The target was U4/U6 small nuclear ribonucleoprotein Prp3.

Target sequence: MALSKRELDELKPWIEKTVKRVLGFSEPTVVTAALNCVGKGMDKKKAADHLKPFLDDSTLRFVDKLFEAVEEGRSSRHSKSSSDRSRKRELKEFQEALTPG

Starting minibinder sequence: QSEREHRREVVKAVKRQINVTKYKAEIEPDPGKKAIAKEVVEAGKIKLEKAKTANTREGNQVLLDMANINKEKAKLDMYYEGWAMYFRRRIQ

Here is the predicted structure of the unmutated complex.
């Protein structure tokens, strides 16, 4: 199911940080590619195929976390819950645990 | 053995930059920037293949130079503004 522009804007900062951590530097083109995958409604398999040329061995982990972040964003919008902060902290901590290489 | 792993990582980095430039060419609306990106892709593919085949000290230096050339090209195209800021901070 394709993401809306609002959902994409919410994900973009997370994608930027995650791509930078995986690659060791900022690469806006890879960020755009990831946004296009979820914006077009690709499933995990198609997204992984499209992102493999950029992320190599990190592709599957990145795609798993990307789609998990998509699901968490949708749950937060429907729930009107303040627990969003707790989930974002968990994603941030997990993101820091990812080691390149 | 770790030299082979390092070379493999450098080759991956160069391939990634070539793939990034290919995607940029696909989505670039400005025909001038698109043509530049296509030229970088073709030149990069040729140099990458030659450097991989050489598998020598000279080949490794070519691979590193290609990675640097792609970064310098991105800075000149201005649409890699984040890359330019990254390099300025690293030089400081």
């Amino acid at each position: 199911m394709a993401l809306s522009k609002r959902e994409l804007d919410e994900l973009k900062p997370w994608i930027e940080k995650t791509v930078k951590r995986v690659l060791g530097f900022s690469e806006p083109t890879v960020v755009t590619a990831a946004l296009n995958c979820v914006g077009k409604g690709m499933d995990k398999k198609k997204a992984a195929d499209h992102l493999k040329p950029f992320l190599d061995d990190s592709t599957l982990r990145f795609v798993d976390k990307l789609f998990e972040a998509v699901e968490e964003g949708r749950s937060s919008r429907h729930s009107k819950s303040s627990s969003d902060r707790s989930r974002k902290r968990e994603l941030k901590e997990f993101q820091e645990a990812l080691t390149p290489g | 053995q770790s030299e082979r792993e390092h070379r493999r990582e450098v080759v991956k980095a160069v391939k990634r930059q070539i793939n990034v430039t290919k995607y940029k060419a696909e989505i670039e609306p400005d025909p001038g920037k698109k043509a530049i990106a296509k030229e970088v892709v073709e030149a990069g593919k040729i140099k990458l293949e030659k450097a991989k085949t050489a598998n020598t000290r000279e080949g490794n230096q070519v691979l590193l130079d290609m990675a640097n050339i792609n970064k310098e090209k991105a800075k000149l195209d201005m649409y890699y503004e984040g890359w330019a800021m990254y390099f300025r901070r690293r030089i400081q």

All structures and binding outcomes described here were computed, and none was measured experimentally.

## Variant 1: V20R/W83R

Modelling V20R/W83R suggested poorer binding than the starting design, which remained the parent. In the binder's first helix, V20 had packed against target E27, T29 and F54, whereas W83, in the fourth, had no stable contact. The variant could not be placed reliably. A long, charged arginine may have suited the partly nonpolar site around position 20 poorly, but neither mutation was tested alone.

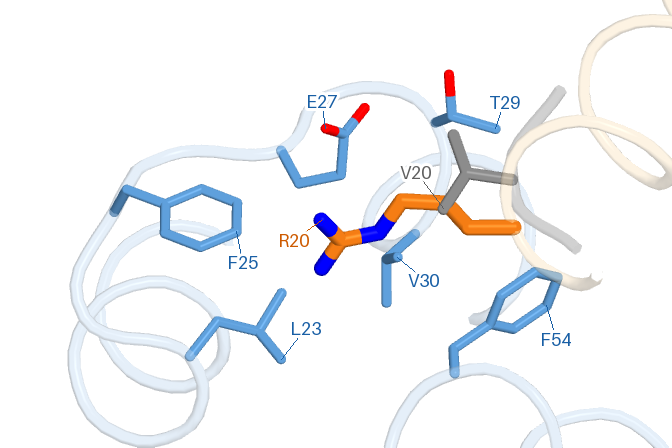
V20R overlaid on the parent's pose near target E27, T29 and F54, with the old side chain gray, the new one orange and target residues blue. Each close-up shows one of several predicted models, with close polar atoms joined by dashes; a bond that most other predictions lack is treated as absent in the text.

## Variant 2: V20I

Predicted engagement of the target by the V20I variant intensified, and it became the parent. Isoleucine kept valine's contacts and also reached target V30. Its extra carbon probably filled the site better while preserving the β-branched shape.

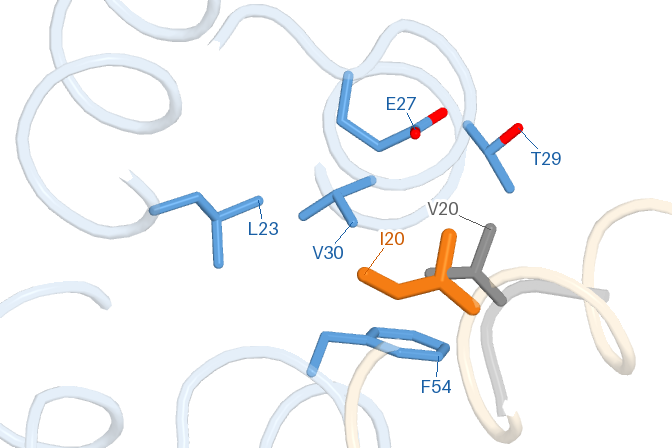
V20I beside target E27, T29, V30 and F54.

## Variant 3: I20M/Y23A/K24L

Versus the parent, I20M/Y23A/K24L was predicted to bind far worse and was discarded. Binder Y23 had packed against target T29, A33, H50 and F54 and hydrogen-bonded to N36, while binder K24 only grazed T29. No dependable pose emerged. Losing the aromatic ring was a plausible cause, although the other two mutations could have contributed.

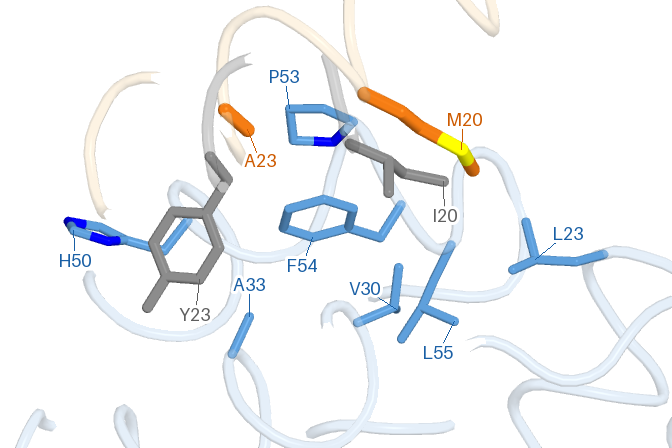
I20M and Y23A near target V30, A33, H50 and F54.

## Variant 4: K12M

Relative to the parent, K12M probably bound worse, according to the model, and was not kept. In the first helix, K12 had formed a salt bridge with target D57 and lain against D56. Methionine retained only the D56 contact, and the pose shifted, suggesting that this acidic loop favored a positive charge.

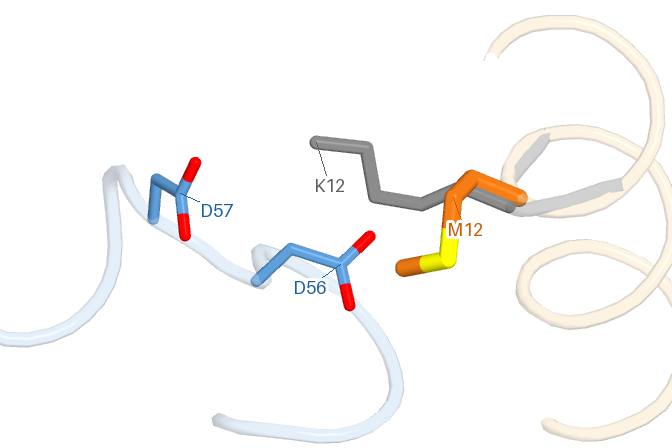
K12M beside target D56 and D57.

## Variant 5: Y23F

Y23F was predicted to render the binder far less potent at binding the target, so the parent stood. The mutation removed the hydroxyl that hydrogen-bonded to target N36, and the complex could no longer be modelled with confidence. This particular parent may have relied on that bond to hold its position.

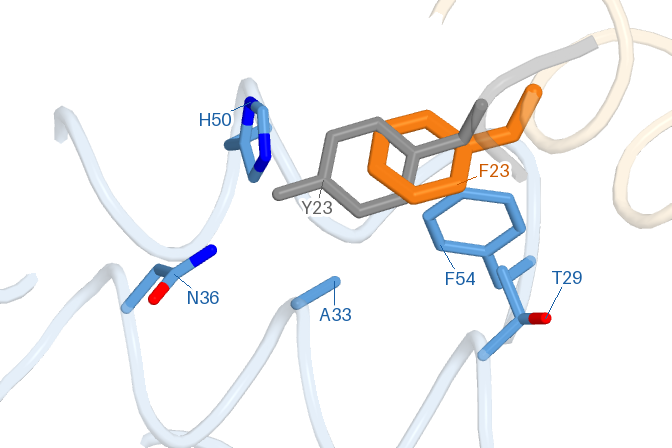
Y23F near target T29, A33, N36, H50 and F54.

## Variant 6: Q17F/K24R

Modelling Q17F/K24R suggested much better binding, and both mutations were carried forward. Binder R24 packed against target T29, which lysine had only brushed, while F17 gave up glutamine's contact with target F25.

Elsewhere, binder R16 gained a hydrogen bond to the target's L55 backbone, and binder Y79 and W83 met target P28 and F25, respectively, although I20 lost target E27. Recruitment of the fourth helix may have explained the gain, which could not be assigned to either mutation alone.

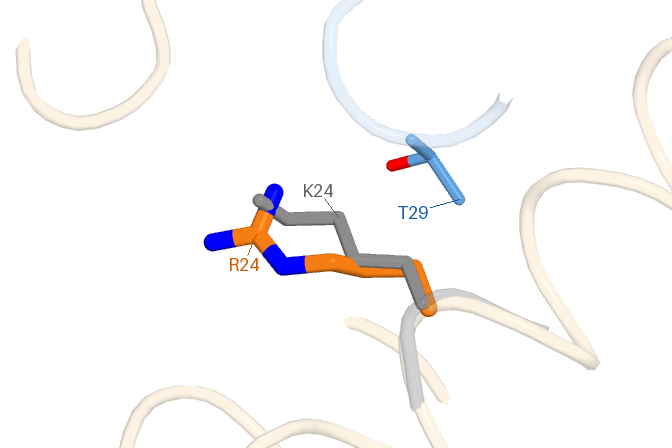
K24R beside target T29.

## Variant 7: Y23F

Computed engagement of the target by Y23F, made in the new parent, persisted essentially unchanged, and tyrosine was retained. Phenylalanine lost target N36 and H50 but still lay against T29, A33 and F54, while binder Y86 gained contact with target L23. The broader interface may have made the hydroxyl dispensable, illustrating how a mutation's effect can depend on its background.

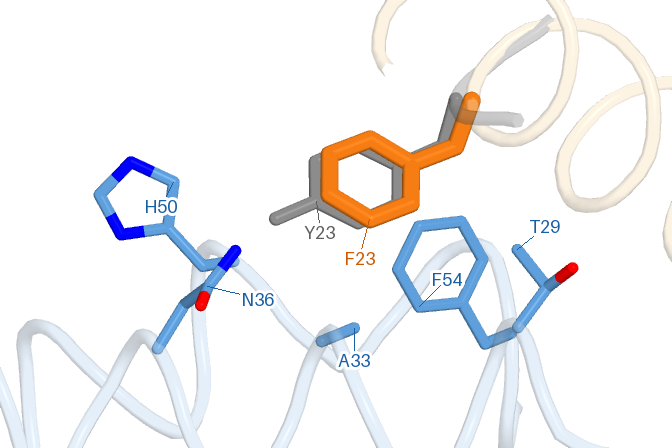
Y23F with target T29, A33, N36, H50 and F54.

## Variant 8: R24M/R89N

Versus the parent, R24M/R89N was predicted to bind about equally well and was not adopted. Methionine packed against target T29 as arginine had, suggesting that this contact needed no charge. In the fourth helix, R89N removed only a marginal contact with target G24.

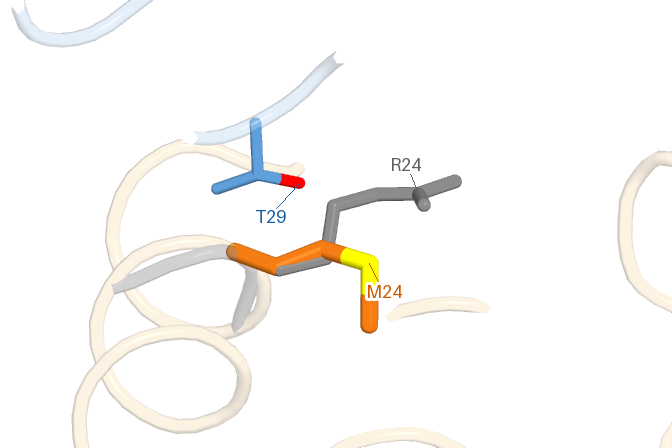
R24M beside target T29.

## Variant 9: K12Y/R16E/N19V

Relative to the parent, K12Y/R16E/N19V probably bound far worse, judging by the prediction, and was dropped. Binder K12 and R16 had formed salt bridges with target D57 and D56, respectively. R16 had also hydrogen-bonded to the target's F54 and L55 backbone, and binder N19 had rested on P53 and F54. The variant had no reliable pose, plausibly because it removed two positive charges and introduced a negative one beside an acidic loop.

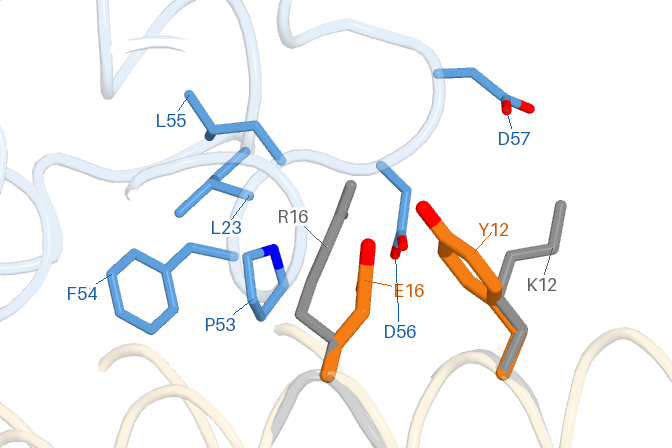
R16E and K12Y overlaid on the parent's pose near target F54, L55, D56 and D57.

## Variant 10: R16W/N19I

R16W/N19I was expected to render the binder far less potent at binding the target and was rejected. Tryptophan preserved packing against target L23 and F54 and the F54 backbone bond, but lost the L55 bond and D56 salt bridge. Binder I19 touched only target P53. Although binder K12 picked up D56, these greasier side chains apparently could not replace the original polar network.

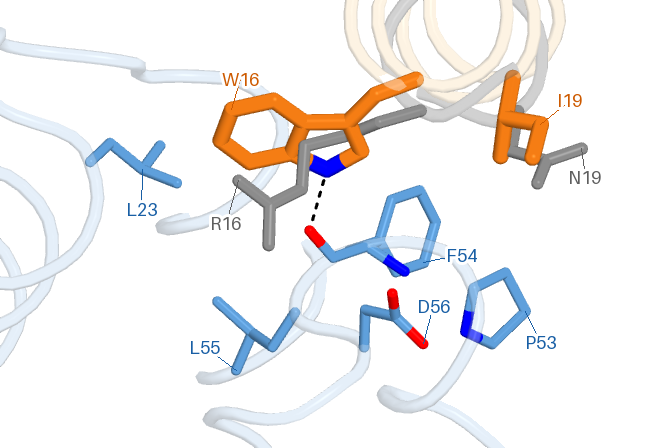
R16W and N19I near target L23, P53, F54, L55 and D56.

## Variant 11: Y23Q/Y86M

Modelling Y23Q/Y86M suggested poorer binding, and the parent was kept. Glutamine held target T29 and F54 but lost A33, H50 and N36. Binder M86 packed against target F25, which tyrosine had only skimmed. Neighboring contacts also rearranged, with binder N19 leaving F54 and R24 leaving T29. The result was consistent with a preference for a ring at binder position 23, though Y23Q was not isolated.

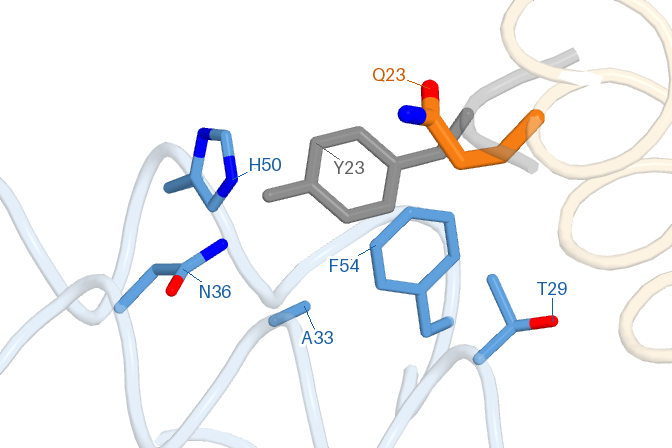
Y23Q near target T29, A33, N36, H50 and F54.

## Variant 12: G82W

Predicted engagement of the target by the G82W variant waned, and glycine was retained. Tryptophan turned a glancing contact from the fourth helix into packing against target F25, and binder R24 and Y79 gained hydrogen bonds. However, binder R16 lost its salt bridge to target D56, N19 lost F54, and Y23 lost its bond to N36. The added bulk may have disturbed the seating of the first helix.

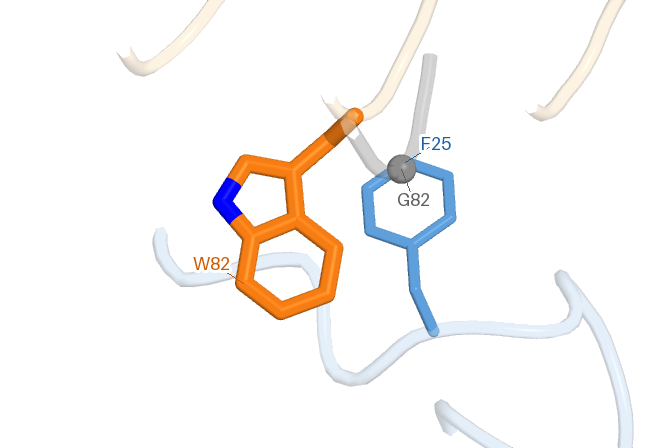
G82W beside target F25.

## Variant 13: I20A

Versus the parent, I20A was predicted to bind far worse and was set aside. Isoleucine had contacted target T29, V30 and F54, whereas alanine reached only F54. Binder Y23, R24 and I27 also lost contacts. The small side chain probably left a gap that new contacts from binder Y86 and R89 could not offset.

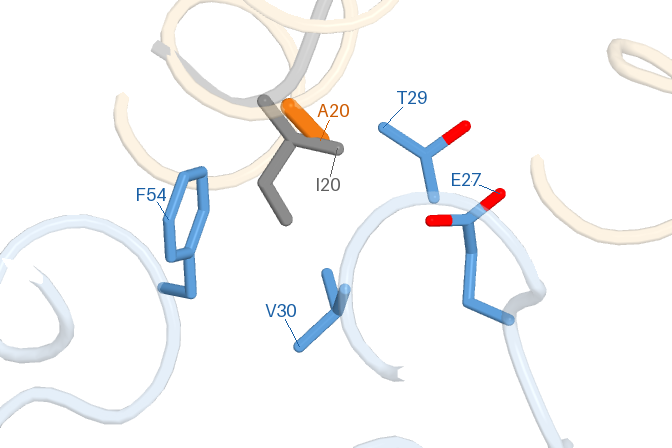
I20A near target T29, V30 and F54.

## Variant 14: Q1M/I20V

Relative to the parent, Q1M/I20V probably bound about the same in the model and did not replace it. Neither residue at the binder's N-terminus contacted the target steadily. Valine now reached target T29, V30 and F54, just as isoleucine did, which may explain why the extra carbon mattered less than before. Binder Y79 lost target P28 at little apparent cost.

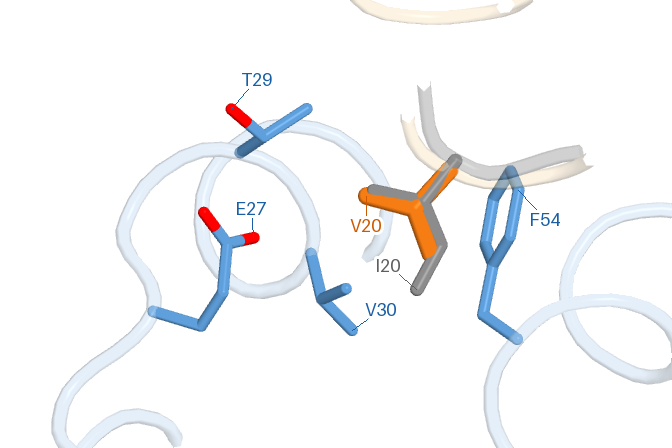
I20V near target T29, V30 and F54.

## Variant 15: I20L/M85A/R89E

I20L/M85A/R89E was predicted to render the binder far less potent at binding the target and was not retained. Leucine kept isoleucine's partners, while the two mutations in the fourth helix removed faint contacts with target G24. Binder R16 lost its bond to the target's L55 backbone, I27 lost T32, and Y79 lost P28. Leucine's different branching or the charge reversal may have unsettled the fit, but the contacts did not identify a cause.

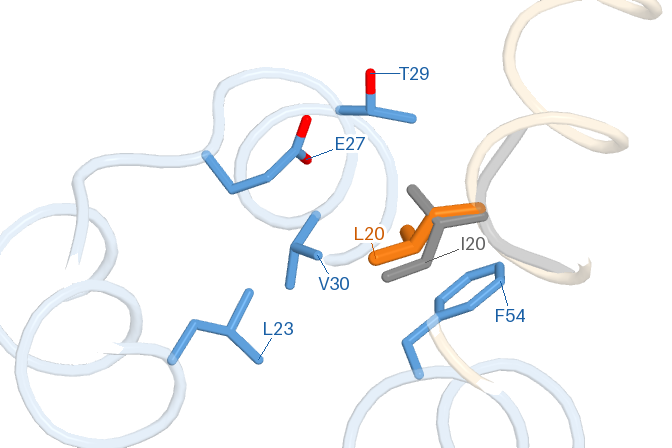
I20L near target T29, V30 and F54.

## Variant 16: T21Q/Y23F/M78P

Modelling T21Q/Y23F/M78P suggested better binding, and all three mutations were kept. Binder F23 gave up target H50 and N36 but added T32 to its contacts with T29, A33 and F54. Binder Q21 lightly touched target E27, which threonine had not, and binder Y79 gained a hydrogen bond to E27. Position 78 made no stable contact before or after, though proline might have adjusted the fourth helix. Since Y23F alone had been neutral in this parent, the gain probably involved at least one other mutation.

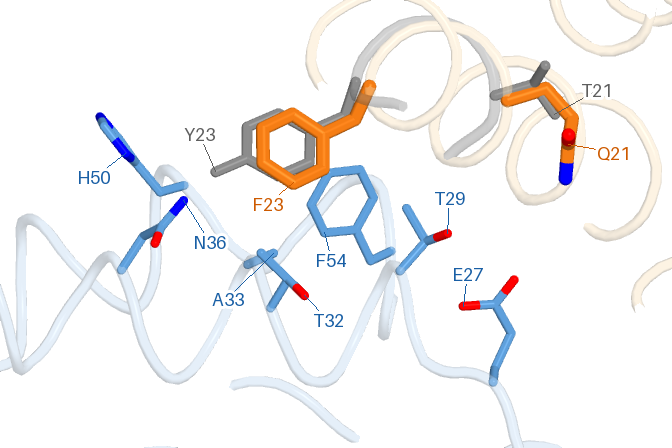
Y23F and T21Q near target E27, T29, T32, A33 and F54.

## What the predictions favored

The best design combined Q17F, V20I, T21Q, Y23F, K24R and M78P. It had a confidently modelled interface and was predicted to bind far better than the starting design.

Final sequence: QSEREHRREVVKAVKRFINIQKFRAEIEPDPGKKAIAKEVVEAGKIKLEKAKTANTREGNQVLLDMANINKEKAKLDPYYEGWAMYFRRRIQ

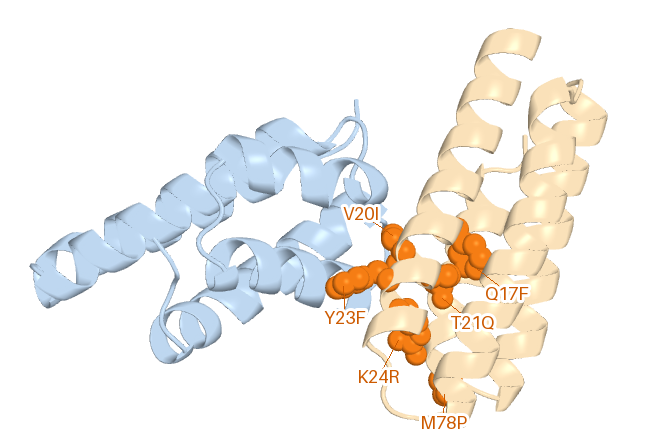
The final complex, with the target pale blue, the binder pale orange and side chains that differ from the start as orange spheres.

The predictions favored a first helix with positive charges at K12 and R16, facing target D57 and D56, and with R16 also bonding to the F54 and L55 backbone. Binder N19 rested on target P53 and F54, though it was never changed alone. Position 20 suited a β-branched isoleucine or valine against target T29, V30 and F54. Position 23 suited an aromatic ring over target T29, A33 and F54, with the hydroxyl optional once the interface had broadened. Arginine or methionine served at position 24. In the fourth helix, Y79, W83, M85 and Y86 covered target F25, E27 and P28.

The predictions disfavored removing the charges facing the acidic loop, shrinking position 20 to alanine and placing tryptophan at position 82. Variants lacking the ring at position 23, or carrying arginine, methionine or leucine at position 20, also fared worse, although each contained other mutations.